A phenylalanine in a helical stretch rich in greasy side chains was the landmark of this site, on an SRPBCC family protein from Winogradskyella. The binder was a nanobody, numbered sequentially along its chain. Every structure and every effect on binding was computed rather than measured.

The target: MKFSTEILIRKPLQDVIHKMNNIENKKHWQDGLYKIEHLSGNPGEFGAKIRLTYRFSGQQMEVIETITKQNFPDEFYADYASKGIRNIQENYFKSTKEGDTLWTCVNEYIPTNFLMHAMIVFMPRTYKKQARKYMANFKNFIENGTSVTHA

The starting nanobody: QVQLQESGGGLVQAGGSLRVSCAASGRTFSIVVMAWFRQAPGKEREFLAAMFRGGGTHYGDSVRGRFTISRDYAKNSVDLQLDGLRPEDTAVYYCAAVLKLGGYFTTEENLYWGQGTQVTVSS

This is the structural model for those sequences.
Amino acid sequence: MKFSTEILIRKPLQDVIHKMNNIENKKHWQDGLYKIEHLSGNPGEFGAKIRLTYRFSGQQMEVIETITKQNFPDEFYADYASKGIRNIQENYFKSTKEGDTLWTCVNEYIPTNFLMHAMIVFMPRTYKKQARKYMANFKNFIENGTSVTHA
Amino acid sequence: QVQLQESGGGLVQAGGSLRVSCAASGRTFSIVVMAWFRQAPGKEREFLAAMFRGGGTHYGDSVRGRFTISRDYAKNSVDLQLDGLRPEDTAVYYCAAVLKLGGYFTTEENLYWGQGTQVTVSS
């Protein structure tokens, strides 16, 4: 399943890229993020791998992020692997006439087992809503200083 | 928190039928999928069927046409009817729930599992 989401961030492109490229900022917009572990490669560069550990209501989930293209300020691609599902993500950034940033995120979810395949077929809106939620969290973080860690 | 309790397992002769049931308690309003799995000795856990909140159902290939997932409103449970049972269906049958966690990722790692119920099919 492949879809695109967009959000307007009322901050200059350079500010957006600076905040997004700092791995330590992930905890401020990715709710439940408990731990970030560097696995291989140069941090923030093509081929870099990190393990992201999330905790939700006594449960834990691990995701392996691999950077597959780094071409800031224009684009950033990553591959996210977890149990039963893989997410290929492409991020595009453009300045607007007003000096704001348009962030376009293209996600492809690839299920690797029957349950996750059924989730994609019967609940596609859930994955789109999750993608929009992360983008909104980042927007709030950069525009208003709002962090999901204070909850 | 969600707690799952399976019931209805037991010993049955080949060709027979059983109904296994899964009751959920706790924060059940967060459950978006109830699913059945099984695990035979020495094998990996196998997906059997899923029931979605909206009523949609999905089956694993190996059990399509023999097993039926349904909601029992009187018992407030999600049931799996096991028909045409064979000795190779002998396994521990597990209920699992998928929760919507604040609108963030839902993956197989987010499953809540019951304790399982043993189904034994004799020849």

At the outset, the nanobody could not be placed reliably on the target. The first variant, N110G/L111I in CDR3, was predicted to be harmless but no help. Trimming one side chain and reshaping its neighbour left the placement uncertain, and the starting design stayed.

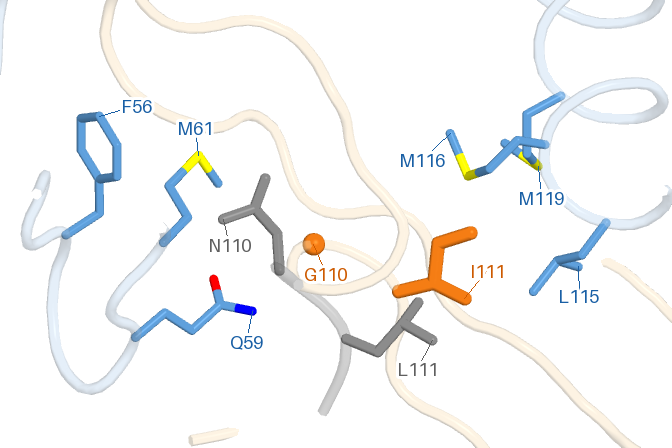
N110G/L111I near target M61, L115 and M119, with old side chains gray, new ones orange and target residues blue. In every panel, a dashed line is a polar contact in that particular model; the discussion ignores those that don't recur across predictions.

F52L/G103R/E109D ranked lower than the start. It removed an aromatic ring from CDR2, while adding a positive charge and shortening an acid in CDR3. Neither design had a dependable pose to explain the difference.

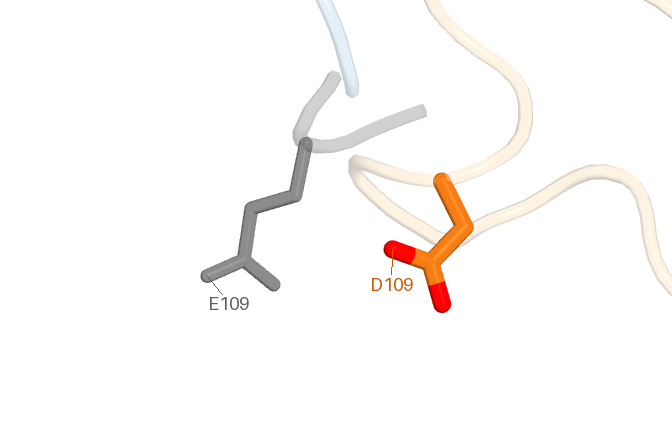
E109D, with the old binder laid onto the new pose and no target residue close enough to draw.

With H58S/N110A, predicted affinity decreased. These smaller side chains in CDR2 and CDR3 again left the pose unresolved, with no contacts to interpret.

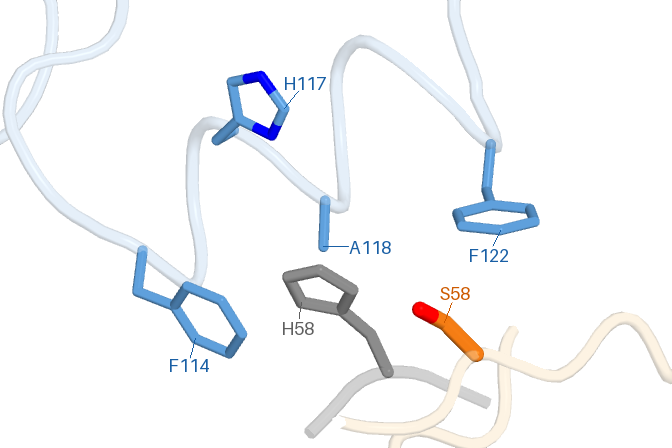
H58S near target F114, H117, A118 and F122.

F52I/F105V/E108A/E109N was predicted to be harmful. It took aromatic rings from CDR2 and CDR3 and neutralized two CDR3 acids, without settling the nanobody anywhere.

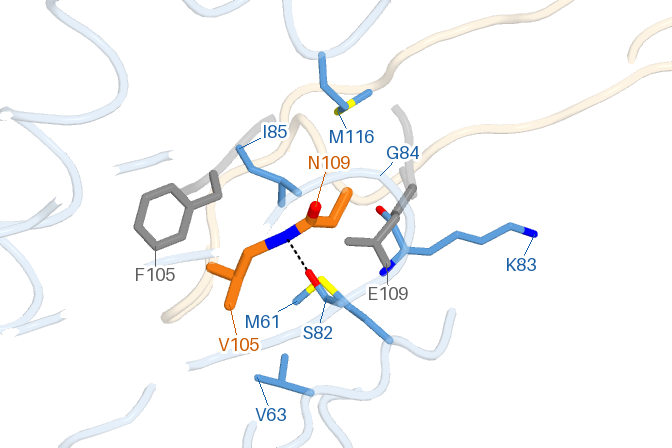
E109N and F105V near target M61, K83 and I85, with the old binder laid onto the new pose.

Y104L, in CDR3, ranked about level with the start. The leucine did find a modelled position against the target's Y54, Y80 and Y134, a reasonable setting for a hydrocarbon side chain, but the mutation was not kept.

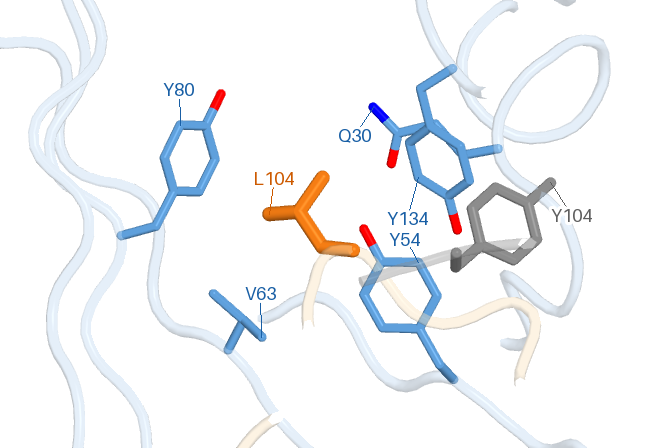
Y104L near target Y54, Y80 and Y134, with the old binder laid onto the new pose.

H58Y/G103S/T106P was predicted to bind more tightly and became the best design so far. A defined interface appeared. In CDR2, Y58 lay against the target's F114, A118 and F122 and hydrogen-bonded to its H117. In CDR3, S103 hydrogen-bonded to target D31 and rested against K133, while P106 met target M119. An aromatic ring suits that greasy stretch, and replacing glycine and adding proline may have stiffened the loop, but the credit could not be divided.

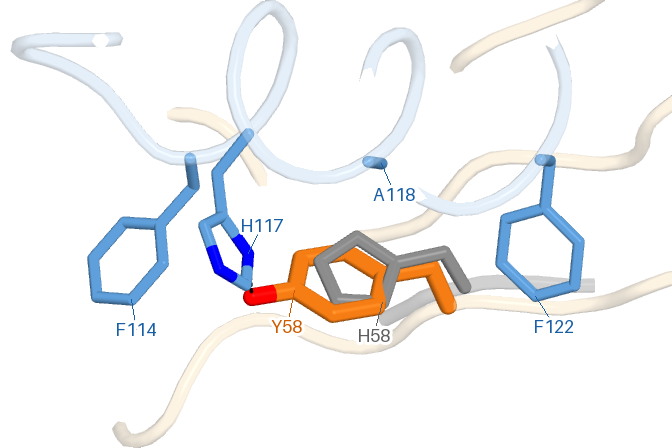
H58Y near target F114, H117, A118 and F122.

With F52P added in CDR2, the modelled interaction got weaker, and the variant was set aside. The phenylalanine had covered the target's A118, M119, F122 and M123, whereas proline made no lasting contact. The pose shifted, and the binder's F47 traded target F114 and L115 for F122. In this background, the new contacts apparently did not make up for the lost ring.

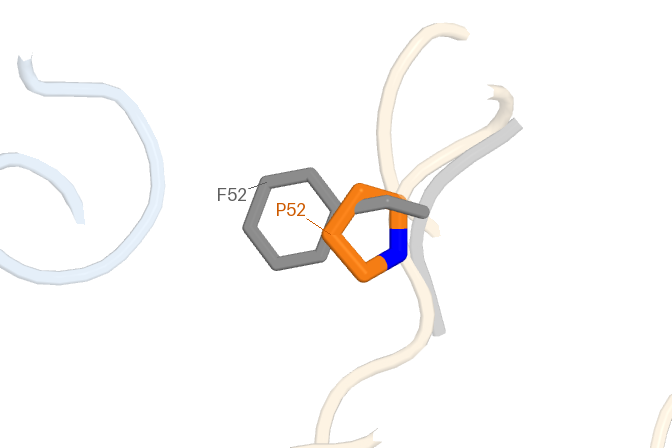
F52P, with the old binder laid onto the new pose and no target residue close enough to draw.

F105M, in CDR3, was predicted to be helpful and was carried forward. The ring had touched the target's Y109, Y127 and Q130. Methionine kept Y127, reached M123 and T126, and hydrogen-bonded through its backbone to Q130. The binder's E108 also gained a backbone-to-backbone hydrogen bond with target K83. A flexible side chain may have let the loop settle better in this pose.

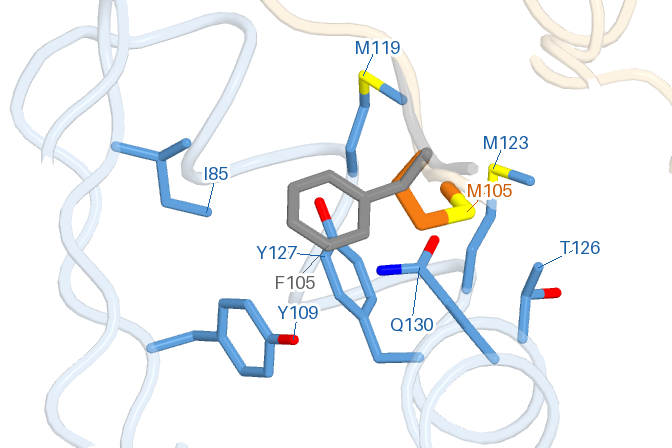
F105M near target Y109, M123, T126, Y127 and Q130.

V32A/M105F/E109D ranked lower than the best design so far. In CDR1, alanine still touched target M123. The restored F105 returned to target Y109 but gave up M123, T126 and the bond to Q130. The shorter D109 stayed against target M61 and K83 but lost glutamate's hydrogen bond to the E62 backbone, suggesting that reach mattered. The binder's S103 also switched its hydrogen bond from target D31 to K133.

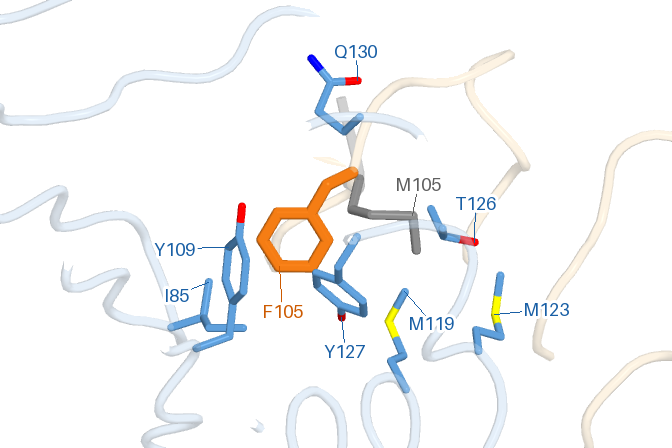
M105F near target Y109, M123, Y127 and Q130.

For T57S/S103I/E109Y/L111Y, predicted affinity decreased sharply, and no reliable pose remained. T57 in CDR2 had only grazed target F122. In CDR3, the variant removed the serine bonded to target D31, the glutamate bonded to the target's E62 backbone, and the leucine against its L115. Putting bulkier groups at those polar contacts was a plausible cause, though no mutation was isolated.

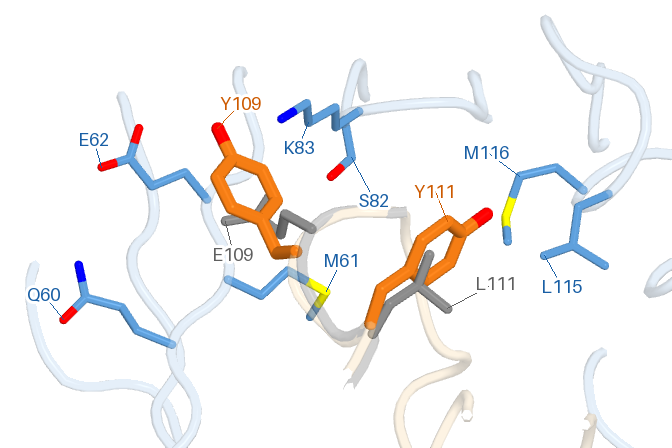
E109Y and L111Y near target M61, E62, K83 and L115.

A50L/S103R/E109Y was predicted to be very harmful. Again the nanobody could not be placed. A50 in CDR2 had just brushed target L115, and the two CDR3 positions had supplied hydrogen bonds. Arginine might seem a partner for target D31, but it is much longer than serine and could also be repelled by target K133.

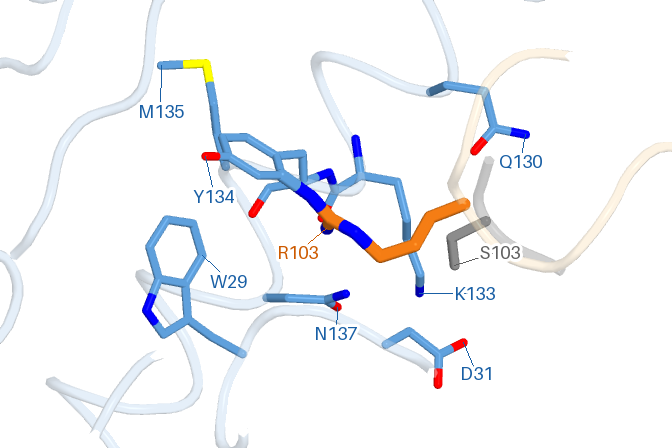
S103R near target W29, D31, K133 and N137.

V32I/Y104L ranked higher and became the best design so far. I32 in CDR1 kept the contact with target M123, and L104 in CDR3 kept the tyrosine's partners, the target's Y54, F56, M61, Q130 and Y134. The binder's P106 lost target M119. A closer hydrophobic fit was possible, but the contacts did not explain the gain.

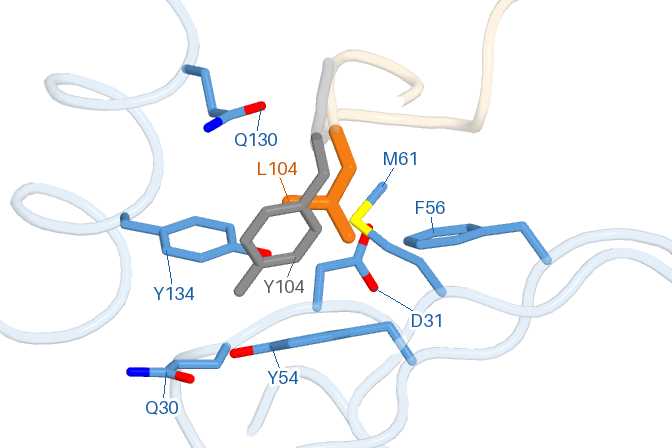
Y104L near target Y54, F56, M61, Q130 and Y134.

With V33A/F52P/K100I/M105F, the modelled interaction got stronger, and all four mutations were kept. The pose shifted. V33 in CDR1 had skimmed target L115 and M119, but A33 sat against F122, as did the binder's A35. P52 gave up the phenylalanine's broad contact and only grazed F122. In CDR3, I100 met target Q130, where lysine had found no regular partner. F105 left target M123, T126 and the bond to Q130 for a pocket lined by Y80, S82, I85, N87, Y109 and Y127.

F52P and M105F had both appeared in lower-ranked variants, so their value seemed to depend on their neighbours. Smaller side chains at binder positions 33 and 52 may have made room for the target's F122 ring.

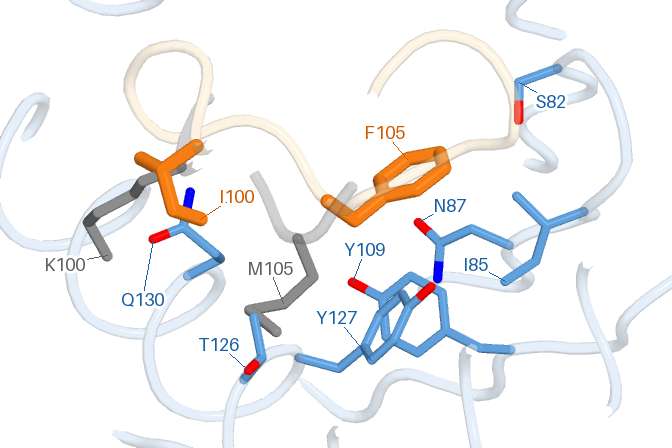
M105F and K100I near target I85, Y109, Y127 and Q130, with the old binder laid onto the new pose.

A33G/A35G/L101R was predicted to bind far more weakly. Both CDR1 positions lost target F122 when their methyl groups went. In CDR3, arginine kept target F56 but lost the leucine's contact with M61, and the binder's S103 lost its bond to target D31. Stripping the surface around F122 and putting a charge on a greasy patch could both have contributed.

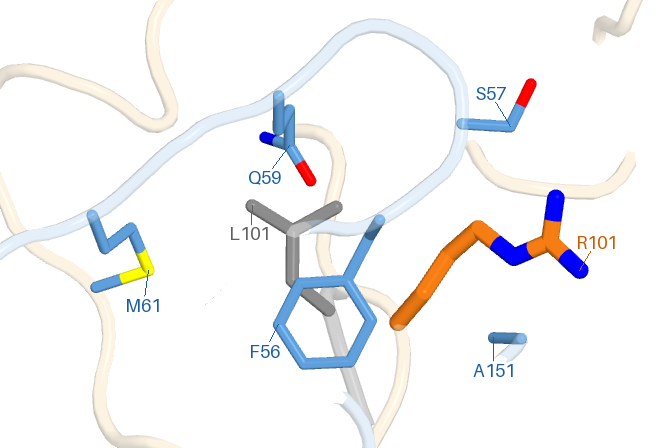
L101R near target F56, S57, Q59 and M61.

S103D/N110D, in CDR3, ranked much lower. Serine had hydrogen-bonded to the target's D31 and N137. Aspartate kept N137 and gained a salt bridge to K133 and a backbone bond to Q130, but it placed a negative charge beside D31, and that repulsion may have outweighed the gains. Position 110 merely exchanged a glancing contact with target M61 for one with M119.

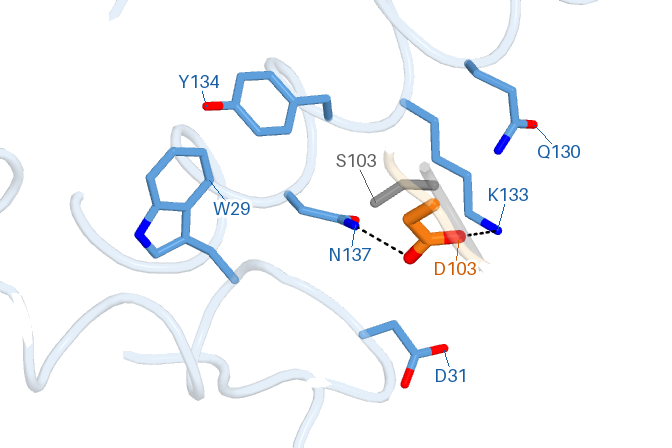
S103D near target D31, Q130, K133 and N137.

With A50L/G102H/F105P, the modelled interaction got much weaker. In CDR2, L50 met target L115 and A118 instead of F122, which the binder's A33 and A35 also lost, perhaps because leucine crowded the ring out. In CDR3, H102 kept glycine's backbone bond to target Q130 and added contact with F56. P105 retained target Y109 and Y127 but no longer reached Y80, S82, I85 or N87.

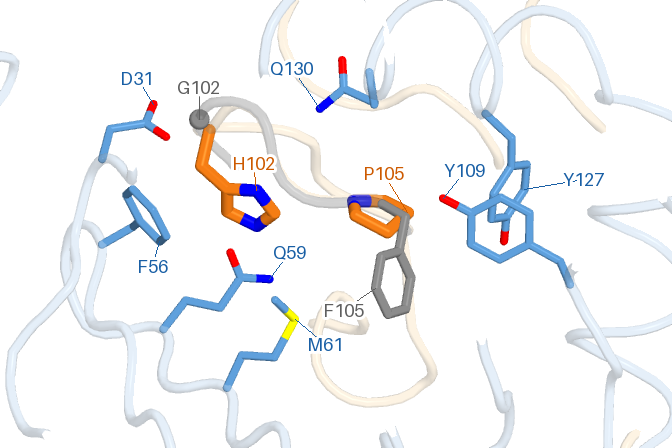
F105P and G102H near target F56, Y109, Y127 and Q130.

For S103N/L104D, in CDR3, predicted affinity decreased steeply, and the pose became uncertain. The variant enlarged the serine bonded to target D31 and N137, and put an acid where leucine had nestled among target Y54, F56 and M61. Burying a charge there would probably be costly, though the asparagine could have shared the blame.

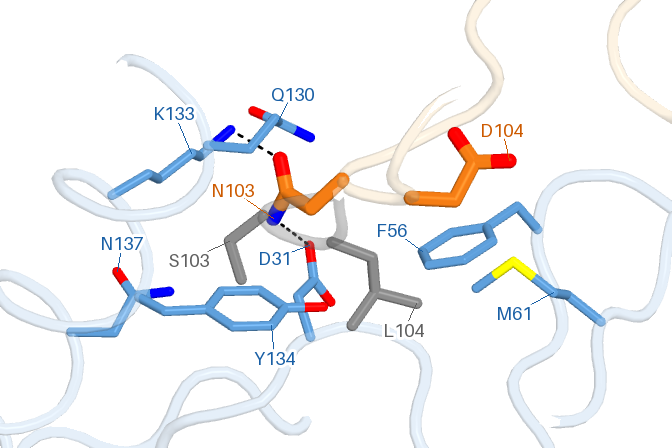
S103N and L104D near target D31, F56, M61 and N137.

The best design overall was therefore the one produced by V33A/F52P/K100I/M105F. It ranked far above the start and had a confidently predicted interface. Altogether it carried V32I/V33A/F52P/H58Y/K100I/G103S/Y104L/T106P, with position 105 back at its original phenylalanine.

Its sequence: QVQLQESGGGLVQAGGSLRVSCAASGRTFSIIAMAWFRQAPGKEREFLAAMPRGGGTYYGDSVRGRFTISRDYAKNSVDLQLDGLRPEDTAVYYCAAVLILGSLFPTEENLYWGQGTQVTVSS

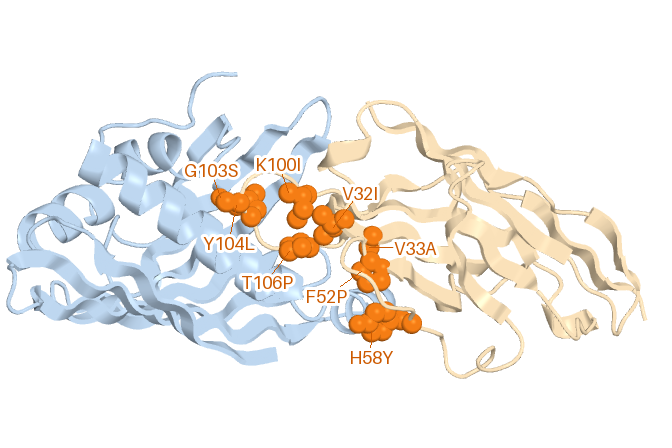
The whole final complex, with the target pale blue, the binder pale orange and side chains that differ from the start as orange spheres.

So what did this target want? The predictions favored a hydrophobic cradle for its F122, with small alanines at binder positions 33, 35 and 50, bordered by F47, Y58 and V98. Nearby, the binder's F37, L111 and W113 covered target L115, while I32 and P106 met target M123 and T126. They also favored leucines at binder positions 101 and 104 against target F56 and M61, and, in the final pose, phenylalanine at 105 in the pocket by target Y80, I85 and Y127.

The favored polar contacts were a small, neutral serine at binder position 103, bridging target D31 and N137, and a glutamate at 109, long enough to reach the target's E62 backbone. Binder backbone bonds to target Q130 and K83 helped outline the CDR3 pose.

The predictions disfavored variants with glycine or added bulk in the alanine cradle, charges at the two leucines, larger or charged residues at 103, or proline at 105. Those warnings came from combined mutations, so they applied most firmly to the combinations tried.